# Mutating a minibinder against an anti-sigma factor antagonist

The starting design is a 94-residue minibinder that rests its first and fourth helices against an anti-sigma factor antagonist from Actinokineospora. The target sequence may represent a single domain of that protein.

Target: MTEPDEPTTAVTEPAMVVPGLEVTARQASVDTVILLVTGEIDMLTAPSLDRSLAETADGGHRRVVVDLSGVTFLSSAGITILVQHTANAAARGVRLPIVASATAVLRPLELTGLNTELDLHGTVDEAVHDA

Starting design: SKKEEREEKFEKVKKLQRELIKAQAKNKSDEEKKKVINKNIDAKIDFLKDDKDKKIRKLIKKLKKLKDSGDDETVQFVFMVADLPIYIYEEENQ

The two are predicted to dock like this:
């Protein structure tokens, strides 16, 4: 089994693929979807991330996990999208935990001081199960 | 000293980058966004002004041309080059 479409789990369609960035969605439970983000988040790709987050928000989930563990570059444009969607989710009573463990993601957030604007977790398990 | 001056300029760049991101993410008024963008441009130019690299000098000319516009092209360009001073400063201090 080499595909993201595993036969024994609930799998949604891949959400977005553009040059440099891939966002794939999987439903972890009736209330929780996980967006796996892989690649670079820069000025060219940030609009695709924005669209994926907006489309997922329309799905009615109470928890949307944004997994950045596969992200190799995070620009200020990308941070803006994450901050905006975190605030939008909170306004709708939706949790938007963000999984960030790599230096490529954590360092830009620390330098700008915007890590405090986000619901950050070190692992998907923490993000899914945080009360 | 020159090192202290460099650090002060960098701290200003970081502060203004944070303010720009917040203004964009939080739907601030167009006038407030324009003010933050102009301050951001000024701080970036001040940090970069002594760089001899031809690409950096071209960048500065474009930033000066776009200042006070506040239009979408200016916002897009400022975000496209937004992180450059951070990368330059970190490389200097490795």

On binder helix 1, I21 lies against the target's S76, I79, T80 and L114, while K14, R18 and A25 cover neighboring surface. The binder's K22 and K26 form salt bridges with target E117. On helix 4, F79 meets the target's M43, S76 and A77, D83 hydrogen-bonds to target S76, and E90 pairs with target R107.

Every structure and outcome here reflects a computer prediction of the interface rather than a laboratory measurement. Each round mutates the binder and compares the result with the parent sequence, the best design up to that point.

## F79→V

What happens when the aromatic ring at position 79 gives way to valine? Predicted binding is far weaker, and the mutation is dropped. Phenylalanine spans the target's M43, S76 and A77, whereas the variant cannot be placed reliably at all. Valine is probably too short to cover that patch.

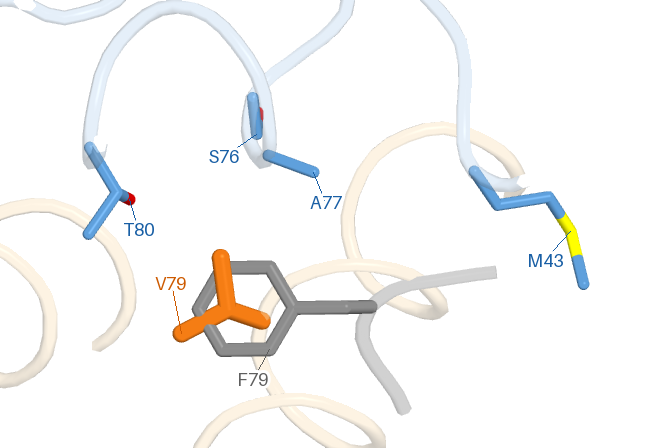
F79→V near target M43, S76, A77 and T80, with the old side chain in gray, the new one in orange and the target's residues in blue. Only one of the repeated predictions is pictured each time, with dashes for its possible hydrogen bonds; the text follows the consensus of the predictions, so the two can differ.

## K14→Y

How does tyrosine compare with lysine at this helix 1 position? The variant scores below the parent sequence, so lysine stays. Its flexible chain lies against target L111, while the ring only grazes L111 and T112, suggesting a poorer fit. The salt bridge from binder K26 to target E117 also disappears.

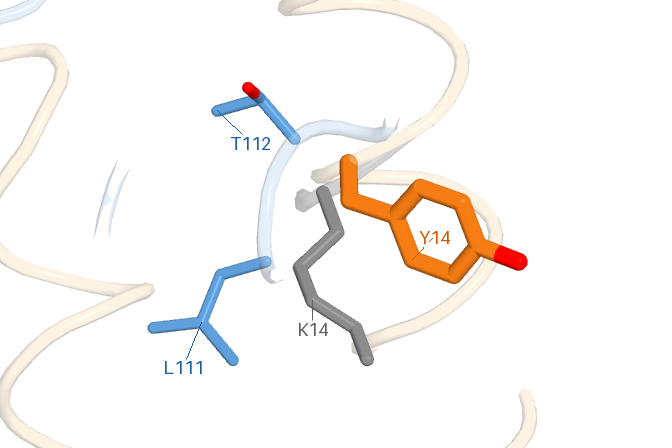
K14→Y beside target L111 and T112.

## E90→G

What does removing this helix 4 side chain do? The design comes out far behind in the prediction and is discarded. Glycine cannot make glutamate's salt bridge to target R107, and no dependable binding arrangement emerges. The lost charge is a likely cause, though glycine may also loosen the helix.

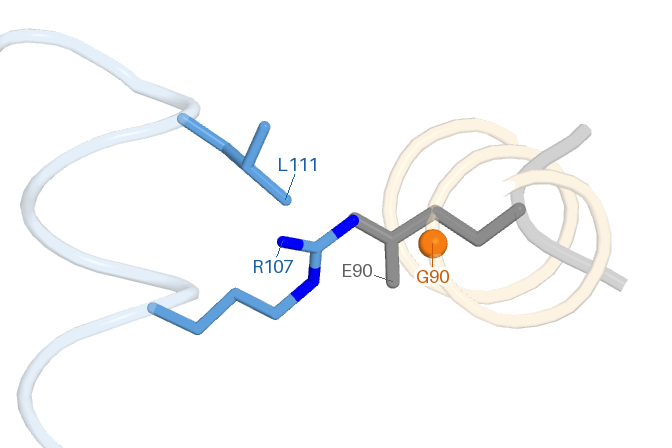
E90→G near target R107 and L111.

## I21→K + Q24→D + F79→L + D83→S

How does the design respond to changes on both helices at once? It scores far below the parent sequence, and none is kept. Its position on the target becomes uncertain. Lysine brings charge to where I21 meets the target's nonpolar I79 and L114, leucine removes the ring beside target M43, and serine replaces the aspartate bonded to target S76. Binder Q24 has only marginal contact to lose. No single mutation can be blamed.

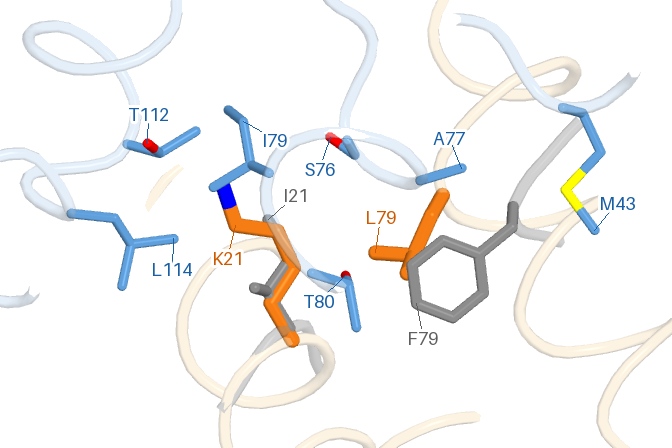
I21→K and F79→L laid onto the parent's pose, among target M43, S76, I79, T80 and L114.

## K14→M

What does methionine do at position 14? Predicted binding is stronger, and this becomes the parent sequence. Like lysine, methionine lies against target L111, but it is uncharged, which plausibly suits a leucine neighbor better. The bridge from binder K26 to target E117 is lost here too, so it appears dispensable.

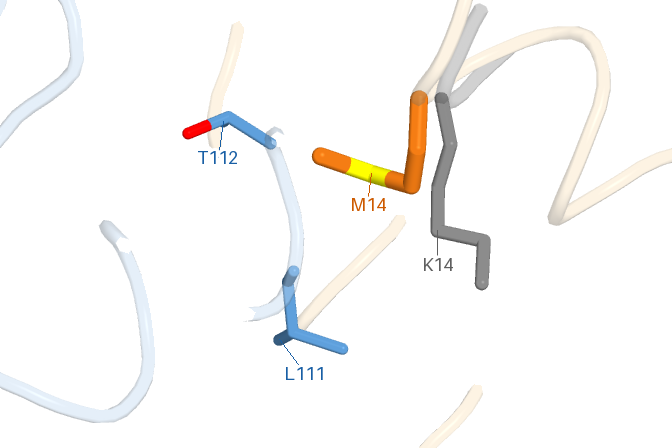
K14→M beside target L111 and T112.

## E90→Q

What if position 90 keeps its size but becomes neutral? The variant comes out far behind in the prediction, so glutamate remains. Glutamine rests on target L111 instead of pairing with R107, and binder F79 loses hold of target M43 and A77. Together with the glycine result, this suggests that the negative charge helps seat helix 4.

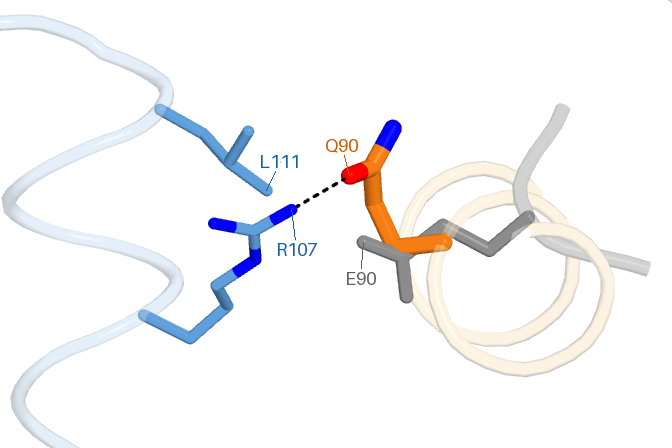
E90→Q near target R107 and L111.

## K26→L

How does leucine fare in place of this helix 1 lysine? It scores above the parent sequence and is carried forward. In the parent, lysine only skims target E117. Leucine lightly brushes the target's V83 and A87, and binder A25 gains contact with target T80. The benefit may come from a better-seated helix, since leucine itself touches so little.

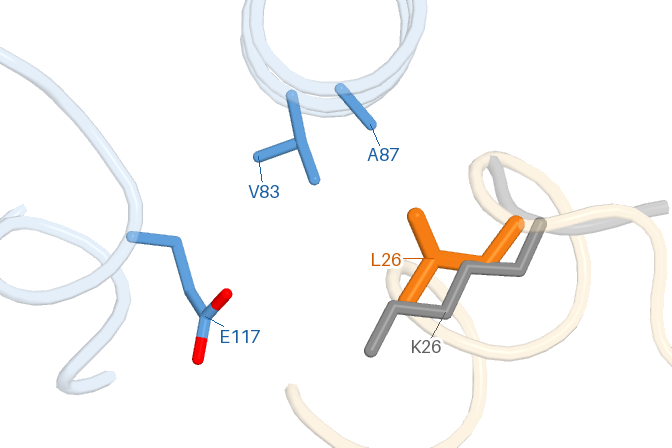
K26→L with target V83, A87 and E117.

## Q17→L + K22→L + S29→P + E90→D

What comes of two leucines, a loop proline and a shorter acid? The combination comes out ahead in the prediction, and all four mutations enter the parent sequence.

Position 17 trades a hydrogen bond to target S76 for packing against T112. Binder L22 gives up lysine's salt bridge but lies against target L114 and E117. Binder R18 now makes the bridge to E117 and also hydrogen-bonds to the backbone of target G113. D90 preserves the pairing with target R107, and position 29 has no consistent contact before or after. More nonpolar packing with the charge pairs maintained could explain the gain, but the individual contributions are unknown.

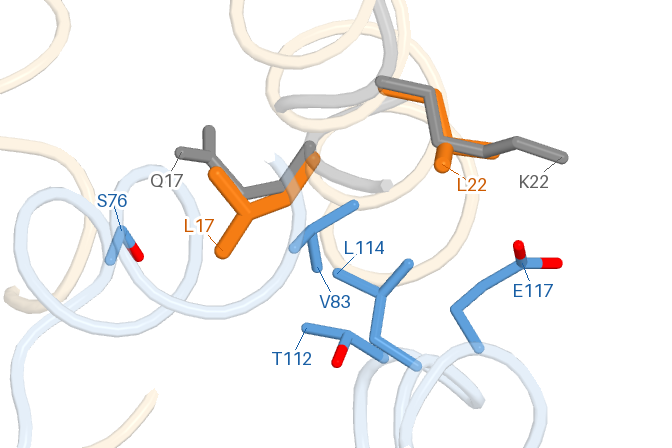
K22→L and Q17→L near target S76, T112, L114 and E117.

## R18→N

What happens when this long, charged residue becomes a short amide? Predicted binding is about the same, and arginine stays. Asparagine loses the links to target G113 and E117, but hydrogen-bonds to the backbone of T112 and still touches L114. Binder F79 also slips off target M43. The new backbone bond may compensate, and the salt bridge seems optional.

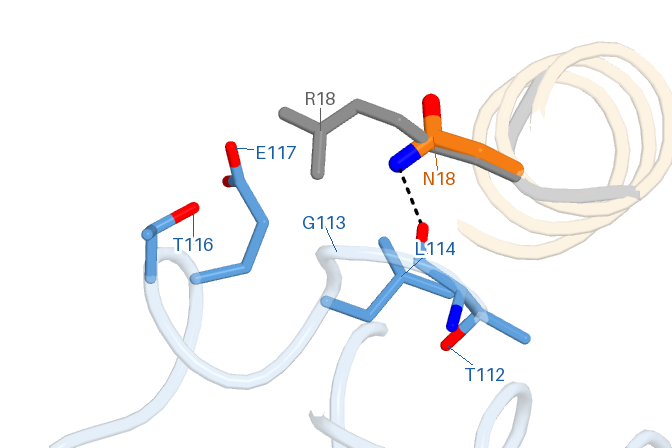
R18→N beside target T112, G113, L114 and E117.

## M14→Y

How does tyrosine at position 14 compare with methionine? Predicted binding is much weaker, and methionine is retained. Both residues lie against target L111, so the contacts do not explain the drop. Tyrosine has now trailed both lysine and methionine, which hints that a slender, flexible chain fits best.

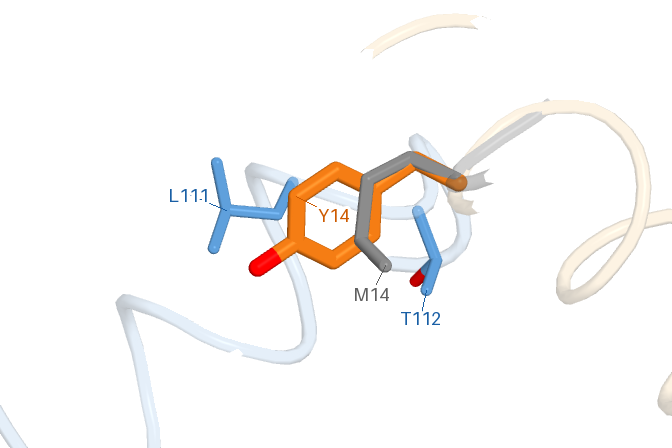
M14→Y beside target L111 and T112.

## L22→K + D83→E + I86→Y + D90→E

What follows from restoring two starting residues and enlarging two others? The variant scores far below the parent sequence and is set aside. Binder K22 regains its bridge to target E117, while R18 loses that bridge and its hydrogen bond to target G113. On helix 4, E83 still bonds to target S76, Y86 touches L111 as isoleucine does, and E90 still pairs with R107. The larger side chains may strain the fit, but the largely preserved contacts leave the cause unclear.

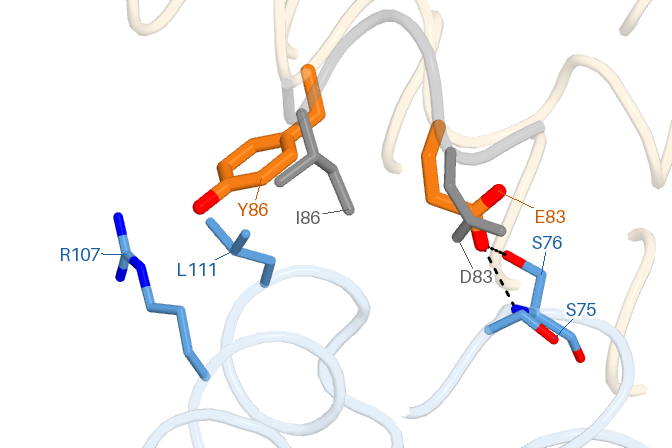
D83→E and I86→Y near target S75, S76, R107 and L111.

## M14→L + P29→D + F77→Y + D83→E

How do two conservative interface swaps combine with two changes outside it? They come out far behind in the prediction, with no reliable placement on the target, and are dropped. In the parent, binder P29 and F77 make no lasting target contact, while M14 meets target L111 and D83 meets target S75 and S76. Those last two positions are natural suspects, although an effect on the binder's fold is also possible.

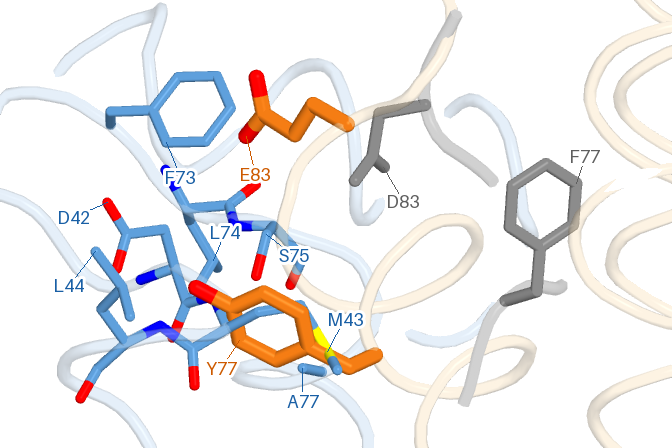
D83→E and F77→Y laid onto the parent's pose, near target M43, F73, S75 and A77.

## F79→L

What does leucine alone do at position 79? Predicted binding is weaker, so phenylalanine stays. Where the ring sits firmly on target M43, S76 and A77, leucine only brushes M43, S76 and T80. Binder M80 picks up contact with M43, apparently without making up the difference. As with valine, nonpolar character alone seems insufficient.

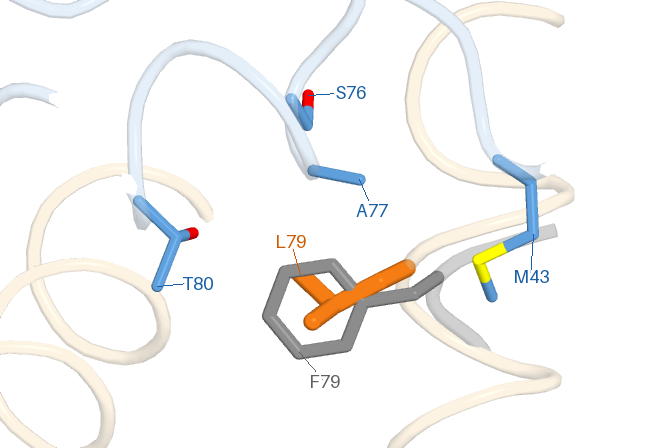
F79→L near target M43, S76, A77 and T80.

## L17→H + R18→W + L22→H + F79→S

What if helix 1 gains three rings while helix 4 loses one? The design scores far below the parent sequence and is not kept. No trustworthy complex is predicted. The mutations replace the leucines on target T112 and L114, the arginine bonded to target G113 and E117, and the phenylalanine on target M43. Earlier rounds make the small, polar S79 a plausible cause, but it is not isolated here.

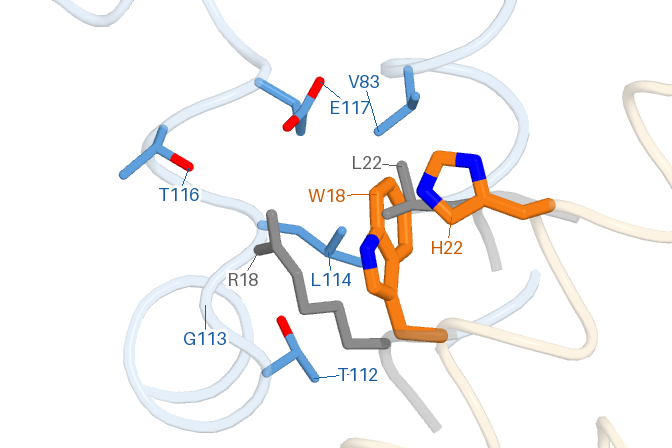
R18→W and L22→H near target T112, G113, L114 and E117.

## F10→Y + A25→K + L26→Y + D90→N

How do two tyrosines, a lysine and an amide fare together? Predicted binding is far weaker, and the parent sequence is unchanged. The binder shifts on the target. Y10 keeps phenylalanine's contact with target L111, but K25 loses alanine's close fit against target T80, V83 and Q84, and Y26 finds no regular partner. N90 no longer pairs with target R107, which turns to binder E7. Crowding at position 25 and lost charge at 90 could both contribute.

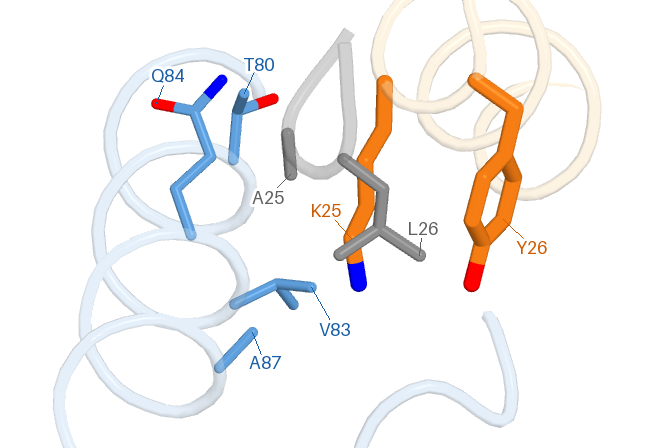
A25→K and L26→Y near target T80, V83, Q84 and A87.

## I21→Y + L22→I + A25→E + F79→Y

What happens with mostly larger, more polar residues at these positions? The variant comes out far behind in the prediction and is discarded, with its placement unresolved. It adds bulk where binder I21 and A25 flank target T80, changes the branching beside target L114, and puts a hydroxyl on the ring that meets target M43. Overcrowding is plausible, but the effects cannot be separated.

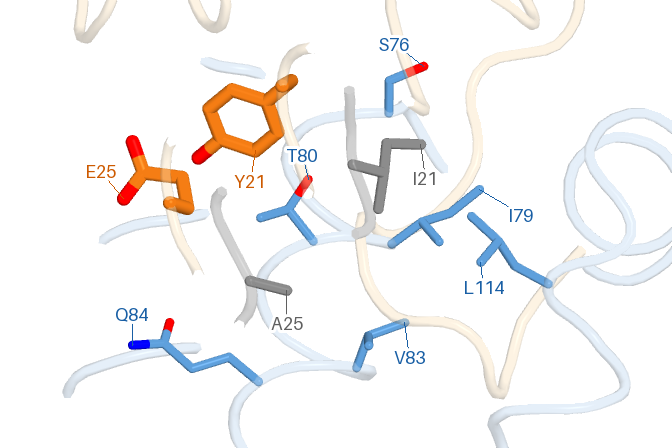
I21→Y and A25→E laid onto the parent's pose, near target I79, T80, V83, Q84 and L114.

## I21→Y

What does this tyrosine do by itself? It scores far below the parent sequence, so isoleucine remains. The ring reaches the same target residues, S76, I79, T80 and L114, but binder A25 loses target T80 and binder F79 loses target M43. A large residue here may prop the surfaces apart, and it could account for much of the previous round's result.

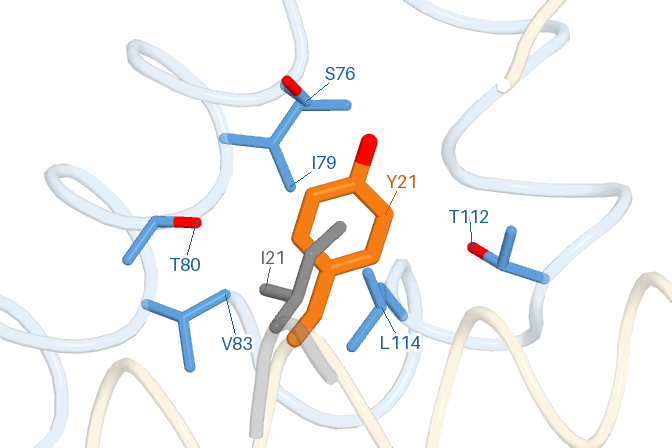
I21→Y among target S76, I79, T80 and L114.

## M14→L + F79→I + M80→I + D83→E

How does the interface take three branched nonpolar residues and a longer acid? Predicted binding is much weaker, and none is adopted. L14 still touches target L111, E83 keeps its bonds to target S76, and I80 makes firmer contact with target M43. However, I79 retains only target S76. Binder I21 also loses target S76 and I79, and binder F10 leaves target L111. Losing the ring fits earlier results, though the other mutations may contribute.

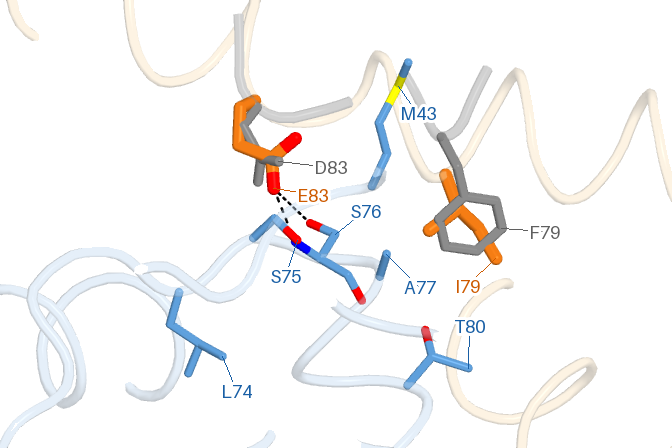
D83→E and F79→I near target M43, S75, S76 and A77.

## I86→M

What does an unbranched chain do at this helix 4 position? The variant scores about level with the parent sequence, which keeps isoleucine. Methionine maintains the contact with target L111 and also reaches P108. The extra reach brings no clear predicted benefit, so either nonpolar residue seems acceptable.

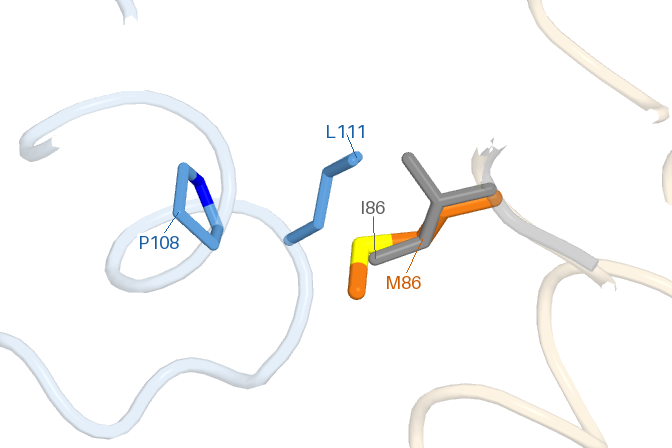
I86→M beside target P108 and L111.

## The resulting design and the target's preferences

The best design overall carries K14→M + Q17→L + K22→L + K26→L + S29→P + E90→D. Its predicted binding is far stronger than that of the starting design, and its interface is modelled with confidence.

Final design: SKKEEREEKFEKVMKLLRELILAQALNKPDEEKKKVINKNIDAKIDFLKDDKDKKIRKLIKKLKKLKDSGDDETVQFVFMVADLPIYIYDEENQ

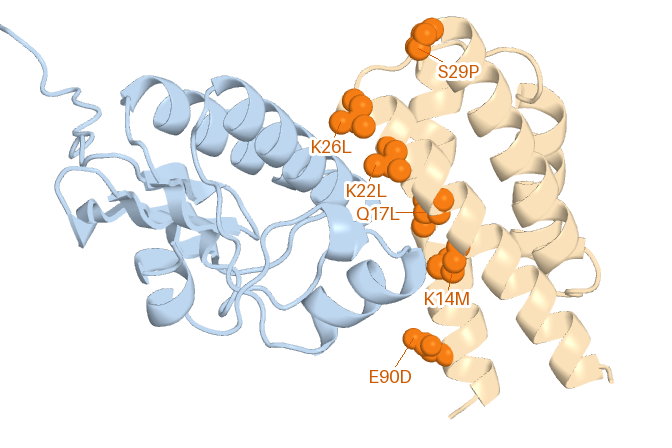
The final complex, with the target in pale blue, the binder in pale orange and the side chains that differ from the start as orange spheres.

On helix 1, the predictions favor a compact nonpolar face. Binder I21 sits among target S76, I79, T80 and L114, with the small A25 against T80, V83 and Q84. Flexible, uncharged M14 suits target L111, which binder F10 and I86 also cover. Leucine is favored at binder position 26, while those at 17 and 22 have support only as part of a group. Positions 18 and 86 allow some choice, accepting asparagine and methionine respectively.

On helix 4, the predictions favor phenylalanine at 79 over the target's M43, S76 and A77, and an acid at 90 facing target R107. Aspartate at 83, hydrogen-bonded to target S76, is the cautious choice: every variant replacing it scores far lower, though always alongside other mutations.

The changes to avoid, according to the predictions, are tyrosine at binder positions 14 or 21, a smaller side chain at 79, and loss of the negative charge at 90.